Client: The target is a YheU family protein from Oceanospirillaceae: MVIPYQQLSAEALDGILEDFVCREGTDYGDYDVSLEDKKAQVKAQLADGSAMLLFDPVQQTCHIEMTRVLRSHGWSGGDYG

The starting antibody Fv is: VH: QVQLQESGPGLVKPSETLSLTCTVSGFSISDYGLHWVRQAPGKGLEWLGVIFGNGSTNYNTPFTSRLTISVDTSKNQFSLKLSSVTAADTAVYYCARAENGYFDHWGQGTLVTVSS VL: EIVLTQSPDFQSVTPKEKVTITCRASQSVSKALHWYQQKPDQSPKLLIKHASTLESGIPSRFSGSGSGTDFTLTINSLEAEDAATYYCQQVLSLPFTFGQGTKLEIK

Co-folded model of the target and the binder:
Amino acid sequence: MVIPYQQLSAEALDGILEDFVCREGTDYGDYDVSLEDKKAQVKAQLADGSAMLLFDPVQQTCHIEMTRVLRSHGWSGGDYG
Amino acid sequence: QVQLQESGPGLVKPSETLSLTCTVSGFSISDYGLHWVRQAPGKGLEWLGVIFGNGSTNYNTPFTSRLTISVDTSKNQFSLKLSSVTAADTAVYYCARAENGYFDHWGQGTLVTVSS
Amino acid sequence: EIVLTQSPDFQSVTPKEKVTITCRASQSVSKALHWYQQKPDQSPKLLIKHASTLESGIPSRFSGSGSGTDFTLTINSLEAEDAATYYCQQVLSLPFTFGQGTKLEIK
């Protein structure tokens, strides 16, 4: 289920961003790419609409997915919910 | 070929509603965040709002009561309506696609003049 | 809202010289800042993404640097076709905002 990320508190969103970046913690080959820079990039993708926040009601977990990837697999906001 | 093209009336009377359509090709409008940006003559760029792939929207604060962004997925179009316009709304209006945190493609822009 | 302030507002420059344009954010935007070029009667064109990454097809004389609140766009050997207005944009948080623009003209 797609959740408007803007409805989260700043602290909740920060935690989700940190968990996502840390779980994806491979291949940060760019120089000077800090944890905060990676979180900022993902936040920018949520803000511009190129990524979406998803809630899995079965697992009670949130994750982030690129909007184009989600649509290419035939998923929609209603499929979770 | 990714393309965006604005269309709509170039002249709108004060107090009426400005209505523009962005027709896109080369991608599905549901796969991206789609944005409107405007530029008053001789002035800088001003972000107006976004419609997300799930249909939700976010509008710049001064426009929250006047702006509506919507999609027509069957026509691969998204639109802007700005109500109660004044001369201050005279601008070139751009539609733009966002990818990976930046606007990678812009329409060519259309001038809308608000005048009696 | 995050305010971006560019400097200078306007500069008349000689070809082949180095040009530096700055953008200062009212609060940290990390590297979520992009630079655009806009020529008269054209839409903006992306030059630099993520503060320092050159967009594909953009000449290597353009470069960007900075993080947090202070950012710089540099043109290392100005060409006549670089006469344009340049904008920085932050994309860390909505509403997205642009700097007021820096207009470069050729002497």

How does it sit?

Consultant: The structures and binding effects here are computed estimates that experiments would have to confirm. H: and L: mark the heavy and light chains, each numbered sequentially; unprefixed residues belong to the target.

The antibody gathers around Ala47, Asp48 and Gly49. H:His35 and H:Gly101 hydrogen-bond to Asp48, H:Gly33 bonds backbone to backbone with Gly49, and L:Phe96 rests against Ala47 and Asp48. On one flank, H:Glu99 forms a salt bridge with Arg68; on the other, the light chain lines the helix carrying Asp37, Ala40 and Lys43.

Client: The first round makes H:p.Gly101His and L:p.Ser30Asn. The glycine's backbone bonds to Asp48, and the serine grazes Glu36, Asp37 and Ala40. What happens?

Consultant: Computed binding goes down sharply, and no reliable pose emerges. Histidine may crowd Asp48, though neither mutation is isolated. The starting design remains the incumbent, the best so far.

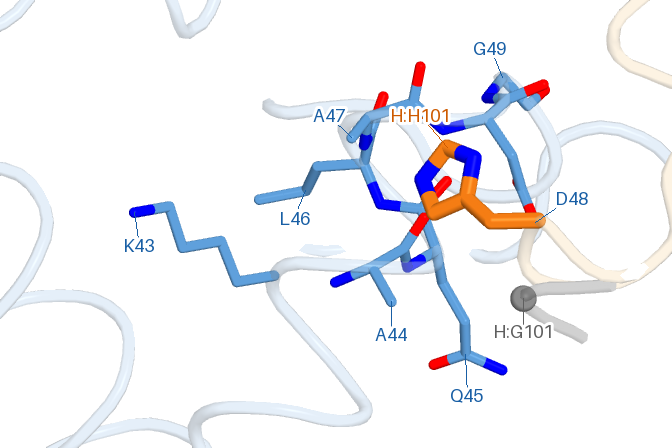
H:p.Gly101His is overlaid on the earlier pose near target Ala47 and Asp48, with the old residue gray, the new orange and the target blue. The close-ups each come from a single predicted structure, whose polar contacts are dashed; some don't hold up in repeat predictions, and the text doesn't count them.

Client: What about H:p.Phe52Tyr, where the ring lies against Gly49?

Consultant: Computed binding goes up, making this the incumbent. Tyrosine keeps that contact and hydrogen-bonds to the Ala47 backbone. Its added hydroxyl probably explains the gain, although peripheral contacts also shift.

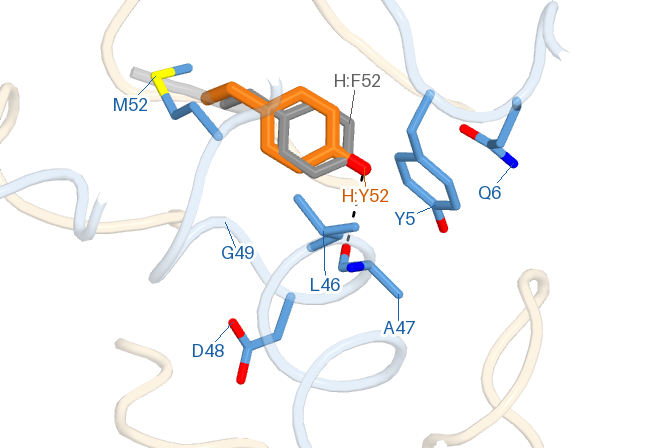
H:p.Phe52Tyr is shown beside target Ala47 and Gly49.

Client: Next come H:p.Tyr52His, H:p.Asn54Glu, L:p.Lys31Arg and L:p.Val91Thr. Besides the tyrosine's contacts, the asparagine touches Met52 and Tyr80, the lysine meets Asp37, and the valine skims Ala44 and Ala47.

Consultant: Computed binding goes far down. Without a dependable pose the cause is unclear, though the shorter histidine might miss Ala47.

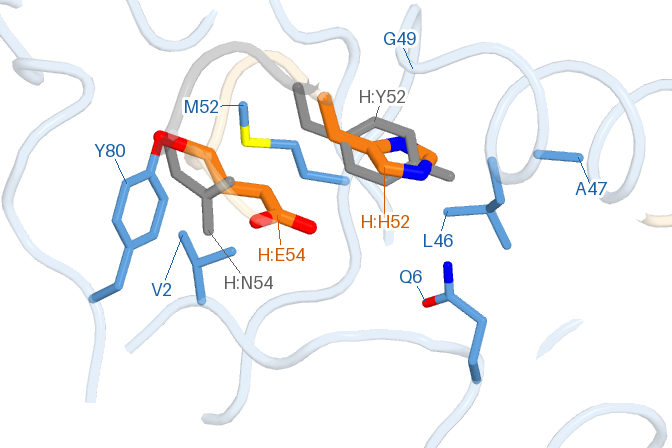
H:p.Asn54Glu and H:p.Tyr52His appear with target Ala47, Gly49 and Met52.

Client: And H:p.Tyr52Phe with L:p.Phe96His, changing two rings that contact Ala47?

Consultant: Down goes computed binding, steeply, leaving no trustworthy pose. The starting design accommodates H:Phe52, so suspicion falls on the polar histidine replacing a hydrophobic ring.

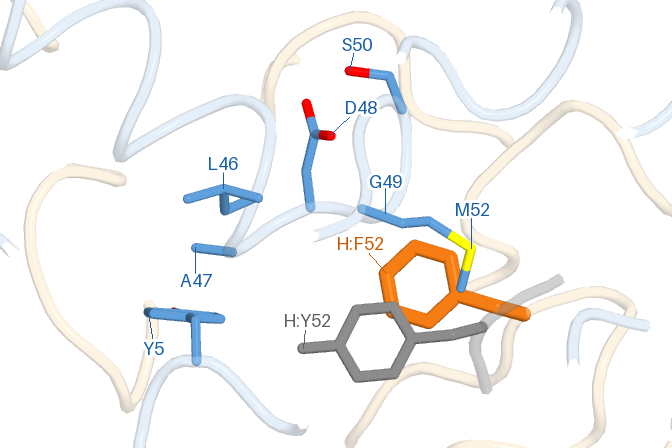
H:p.Tyr52Phe is overlaid on the earlier pose near target Ala47 and Gly49.

Client: What does H:p.Asn54Asp do alone, at the contact with Met52 and Tyr80?

Consultant: Computed binding holds about level, so the incumbent stays. Aspartate touches Val2 and Met52, apparently finding no partner for its charge.

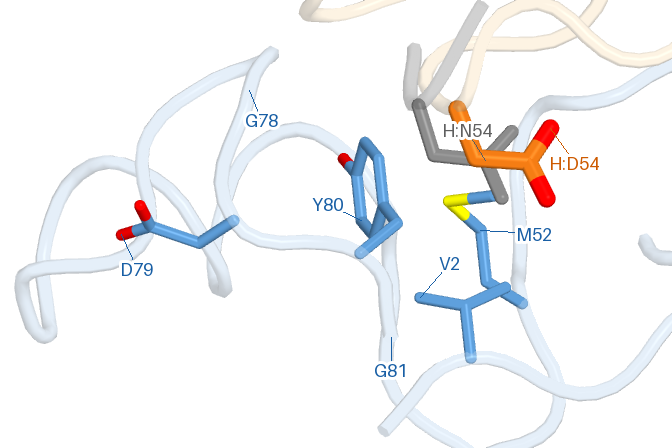
H:p.Asn54Asp is shown with target Val2, Met52 and Tyr80.

Client: H:p.Asn100Gly and L:p.Ser30Tyr replace residues that hydrogen-bond to Gln45 and Asp37, respectively. How do they fare?

Consultant: Computed binding goes up, and both join the incumbent. The glycine's backbone bonds to Gln41 and Ser50, while the tyrosine lies against Glu36 and Ala40. A more flexible loop, broader coverage of the helix, or both could be responsible.

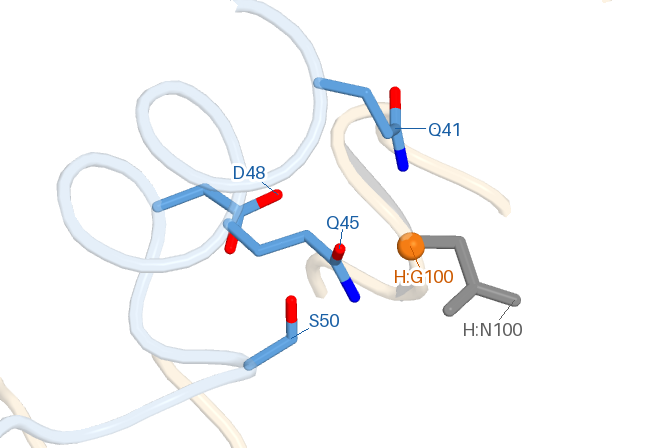
H:p.Asn100Gly appears with target Gln41, Gln45 and Ser50.

Client: Then H:p.Glu99Asp and H:p.Gly100Asp alter the Arg68 salt bridge partner and that same glycine.

Consultant: Computed binding barely moves, and neither is kept. H:Asp99 still pairs with Arg68, and H:Asp100 bonds to Gln41, Gln45 and Ser50. The extra bonding may only repay the cost of taking a carboxylate out of water.

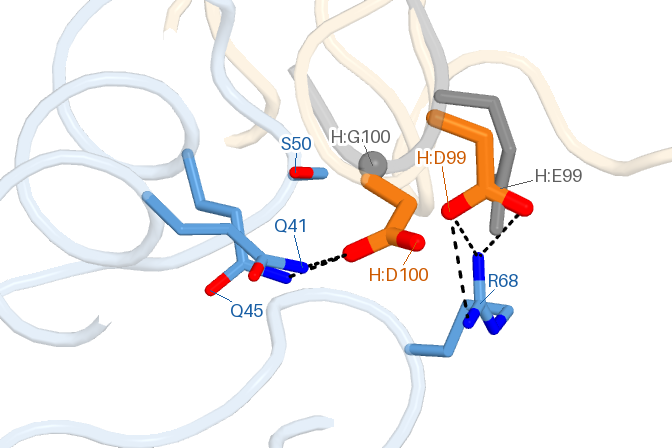
H:p.Gly100Asp and H:p.Glu99Asp are shown with target Gln41, Gln45, Ser50 and Arg68.

Client: What of H:p.Gly100Pro and H:p.Gly101Ser? The first glycine bonds to Gln41 and Ser50, the second to Asp48.

Consultant: Computed binding goes down heavily, with no convincing pose. Proline restricts the backbone and removes its amide hydrogen, while serine adds bulk near Asp48; either could disturb this loop.

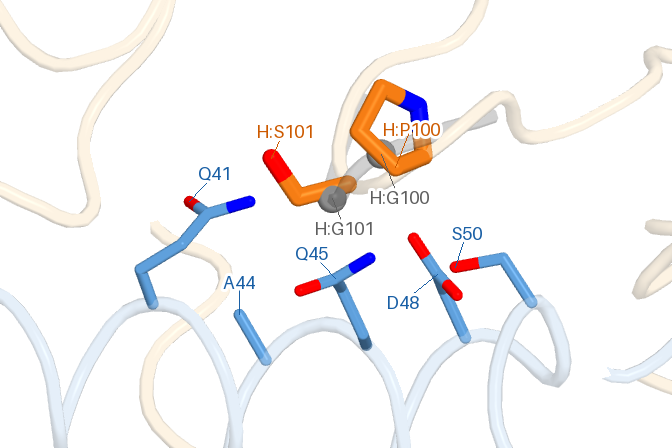
H:p.Gly100Pro and H:p.Gly101Ser are overlaid on the earlier pose near target Gln41, Asp48 and Ser50.

Client: Another round combines H:p.Tyr52Phe, H:p.Gly100Asp, L:p.Tyr30Ser and L:p.Phe96Leu. In order, the old residues contact Ala47 and Gly49; Gln41 and Ser50; Glu36 and Ala40; and Ala47 and Asp48.

Consultant: Computed binding goes a long way down, and the pose is uncertain. Only the leucine is untried in earlier designs, which again hints that L:Phe96 matters, though the other changes may add up.

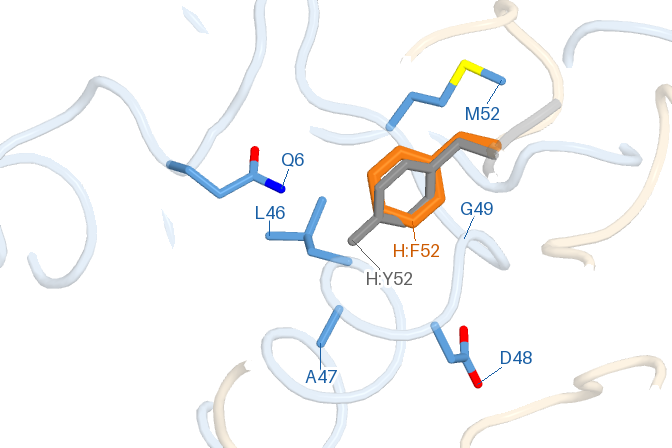
H:p.Tyr52Phe appears with target Gln6, Ala47 and Gly49.

Client: How about H:p.Ile29Val, H:p.Ser30Gly, H:p.Glu99Asp and L:p.Val91Thr? The isoleucine has no lasting target contact, the serine brushes Thr67 and Arg71, the glutamate pairs with Arg68, and the valine touches Ala44.

Consultant: Computed binding goes up, and all four carry forward. H:Asp99 keeps the salt bridge, H:Val29 stays off the target, and H:Gly30 and L:Thr91 make only glancing contact. Elsewhere, H:Asn54 picks up Trp75. These contacts do not clearly explain the gain.

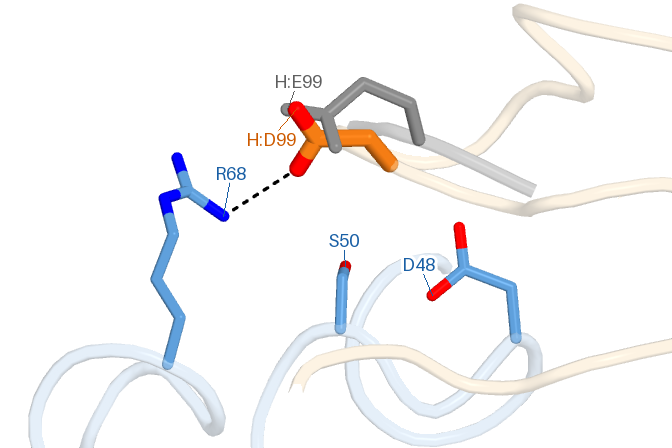
H:p.Glu99Asp is shown with target Asp48, Ser50 and Arg68.

Client: Now take H:p.Asn54Asp and L:p.Ser93Asp. The asparagine rests on Met52 and Trp75, and the serine just reaches Lys43.

Consultant: Computed binding is essentially unchanged, so the incumbent stands. H:Asp54 adds Val2, and L:Asp93 forms a salt bridge with Lys43, perhaps too exposed to water to contribute much.

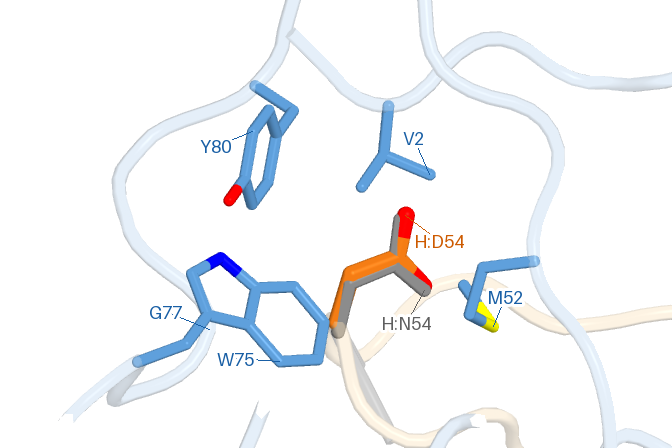
H:p.Asn54Asp appears with target Val2, Met52 and Trp75.

Client: What follows from H:p.Asn58Phe, H:p.Gly101Arg, L:p.His50Leu and L:p.Thr91Phe? The asparagine grazes Gln6, the glycine bonds to Asp48, the histidine meets Gln41, and the threonine skims Ala44 and Ala47.

Consultant: Computed binding goes down markedly, without a credible pose. Arginine could in principle pair with Asp48, but there may be no room for it. The other mutations could also contribute.

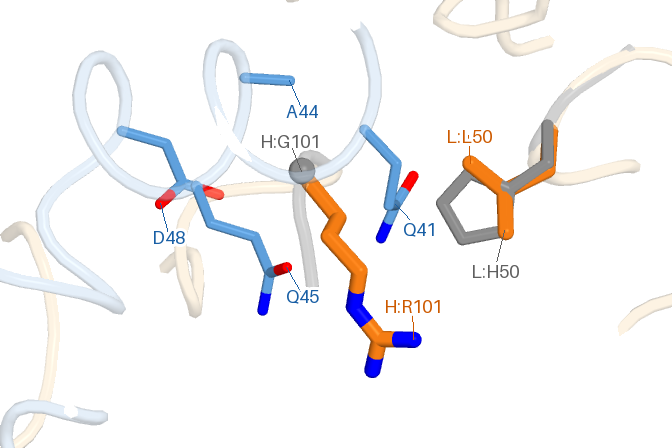
H:p.Gly101Arg and L:p.His50Leu are overlaid on the earlier pose near target Gln41 and Asp48.

Client: And H:p.Tyr52Arg, H:p.Ala98Ile, H:p.Gly101Ser and L:p.Leu94Tyr? The tyrosine and leucine contact Ala47; the alanine and glycine contact Asp48.

Consultant: Again computed binding goes far down, and the pose is unresolved. Three residues grow around the center of the site, so crowding is plausible.

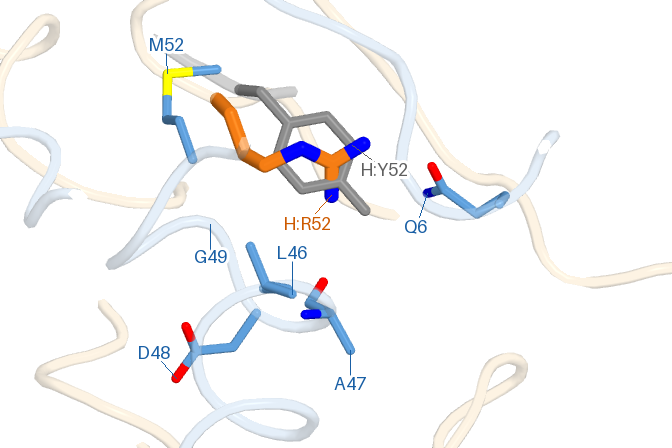
H:p.Tyr52Arg is overlaid on the earlier pose near target Ala47 and Gly49.

Client: Next are H:p.Gly30Ser, H:p.Asn54Asp, H:p.Gly100Asn and L:p.Tyr30Ser. Respectively, the old residues brush Thr67 and Arg71, touch Met52 and Trp75, bond to Ser50, and cover Glu36 and Ala40.

Consultant: Computed binding goes down substantially, with no reliable pose to explain why. Each replacement is tolerated in some earlier design, but undoing the favorable H:Gly100 and L:Tyr30 pair may be part of the cost.

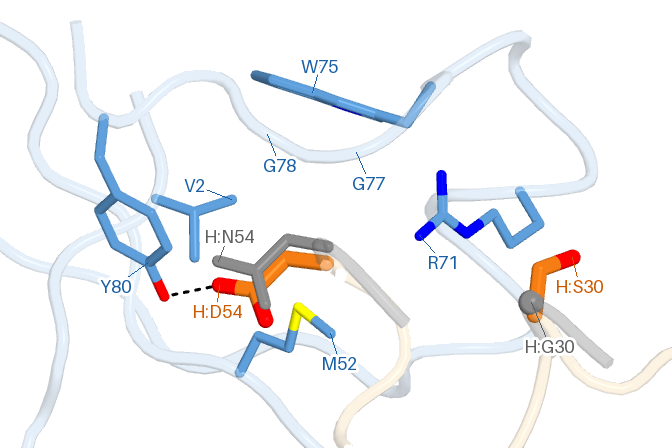
H:p.Asn54Asp and H:p.Gly30Ser are shown with target Met52, Arg71 and Trp75.

Client: What about H:p.Asn58Tyr, H:p.Ala98Gly, L:p.Ala32Val and L:p.Ser93Asp? H:Ala98 sits against Asp48, while the others lightly touch Gln6, Ala44 and Lys43, respectively.

Consultant: Computed binding goes up, giving a new incumbent. L:Val32 meets Ala40, L:Asp93 pairs with Lys43, and H:Tyr58 only grazes Gln6. H:Gly98 makes less contact with Asp48, while neighboring H:Asp99 gains a backbone bond to it. Removing a methyl group may let the loop settle, but no single mutation can take the credit.

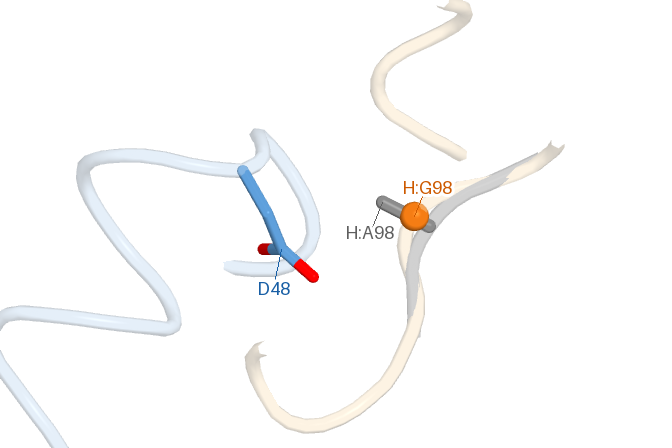
H:p.Ala98Gly appears beside target Asp48.

Client: Consider H:p.Tyr32Ile, H:p.Gly53Ala, H:p.Asn54Glu and L:p.Leu92Lys. The tyrosine skims Gly49, Thr67 and Arg68, and the glycine Met52 and Thr67. The asparagine rests on Met52, the leucine on Ala40 and Lys43.

Consultant: Computed binding goes down sharply. H:Ile32 touches Ser50, H:Ala53 touches Trp75 and H:Glu54 touches Val2, but L:Lys92 loses Ala40 and H:Asp31 loses its backbone bond and packing with Arg68. Those losses, and repulsion between L:Lys92 and Lys43, may outweigh the additions.

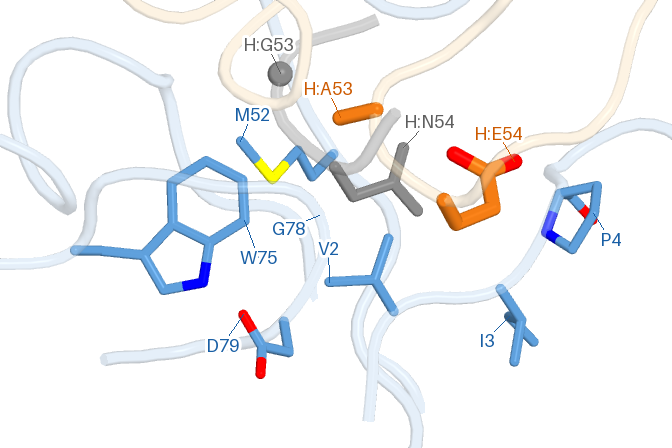
H:p.Asn54Glu and H:p.Gly53Ala are shown with target Val2, Met52 and Trp75.

Client: And H:p.His35Arg alone? The histidine lies against Asp48 and bonds to its backbone.

Consultant: Computed binding goes down steeply. Arginine forms a salt bridge with Asp48, yet the backbone bonds from H:Gly33 to Gly49 and from H:Asp31 to Arg68 disappear. The longer side chain probably displaces that heavy-chain loop.

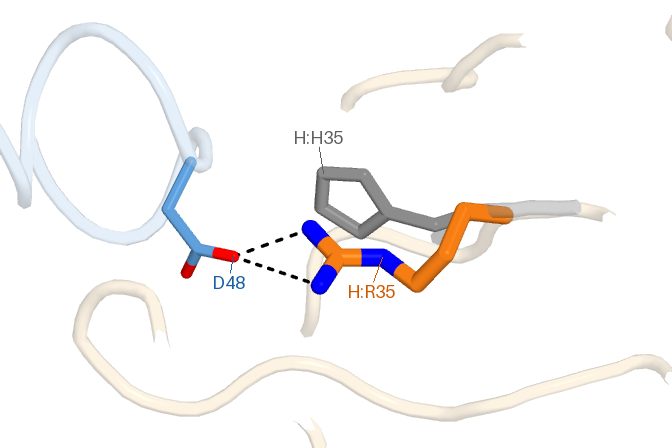
H:p.His35Arg appears beside target Asp48.

Client: Which design comes out best overall?

Consultant: It is the last incumbent, with computed binding far above the start: VH: QVQLQESGPGLVKPSETLSLTCTVSGFSVGDYGLHWVRQAPGKGLEWLGVIYGNGSTYYNTPFTSRLTISVDTSKNQFSLKLSSVTAADTAVYYCARGDGGYFDHWGQGTLVTVSS VL: EIVLTQSPDFQSVTPKEKVTITCRASQSVYKVLHWYQQKPDQSPKLLIKHASTLESGIPSRFSGSGSGTDFTLTINSLEAEDAATYYCQQTLDLPFTFGQGTKLEIK

It carries H:p.Ile29Val, H:p.Ser30Gly, H:p.Phe52Tyr, H:p.Asn58Tyr, H:p.Ala98Gly, H:p.Glu99Asp, H:p.Asn100Gly, L:p.Ser30Tyr, L:p.Ala32Val, L:p.Val91Thr and L:p.Ser93Asp.

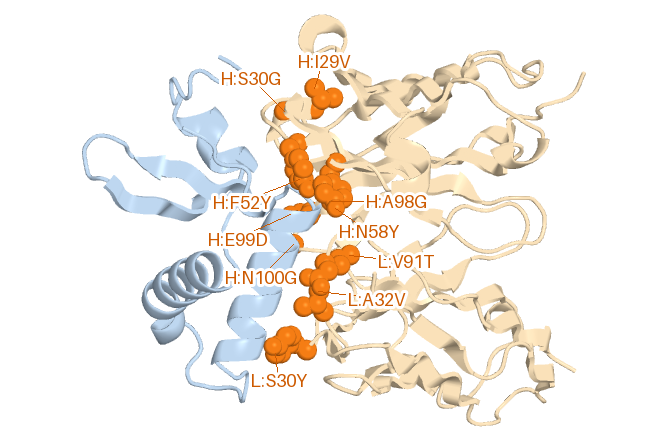
The final complex shows the target in pale blue, the binder in pale orange and the changed side chains as orange spheres.

Client: So what does this target want from a binder?

Consultant: The predictions favor a close fit around Ala47, Asp48 and Gly49. A glycine-rich loop from H:Gly98 to H:Tyr102 offers backbone hydrogen bonds to Asp48 and Ser50. H:Gly33, H:His35 and H:Tyr52 bond to the target's backbone, with aromatic L:Phe96 alongside. The tyrosine at H:52 is the only gain isolated to one mutation.

On the flanks, they favor acidic H:Asp99 and H:Asp31 facing Arg68 and Arg71, and the nonpolar surfaces of L:Tyr30, L:Val32 and L:Leu92 over Ala40.

They argue against arginine at H:35 and against replacing H:Gly101 or L:Phe96, although those two only change alongside other mutations. A new salt bridge does not guarantee better predicted binding, especially when it costs the backbone bonds holding the interface together.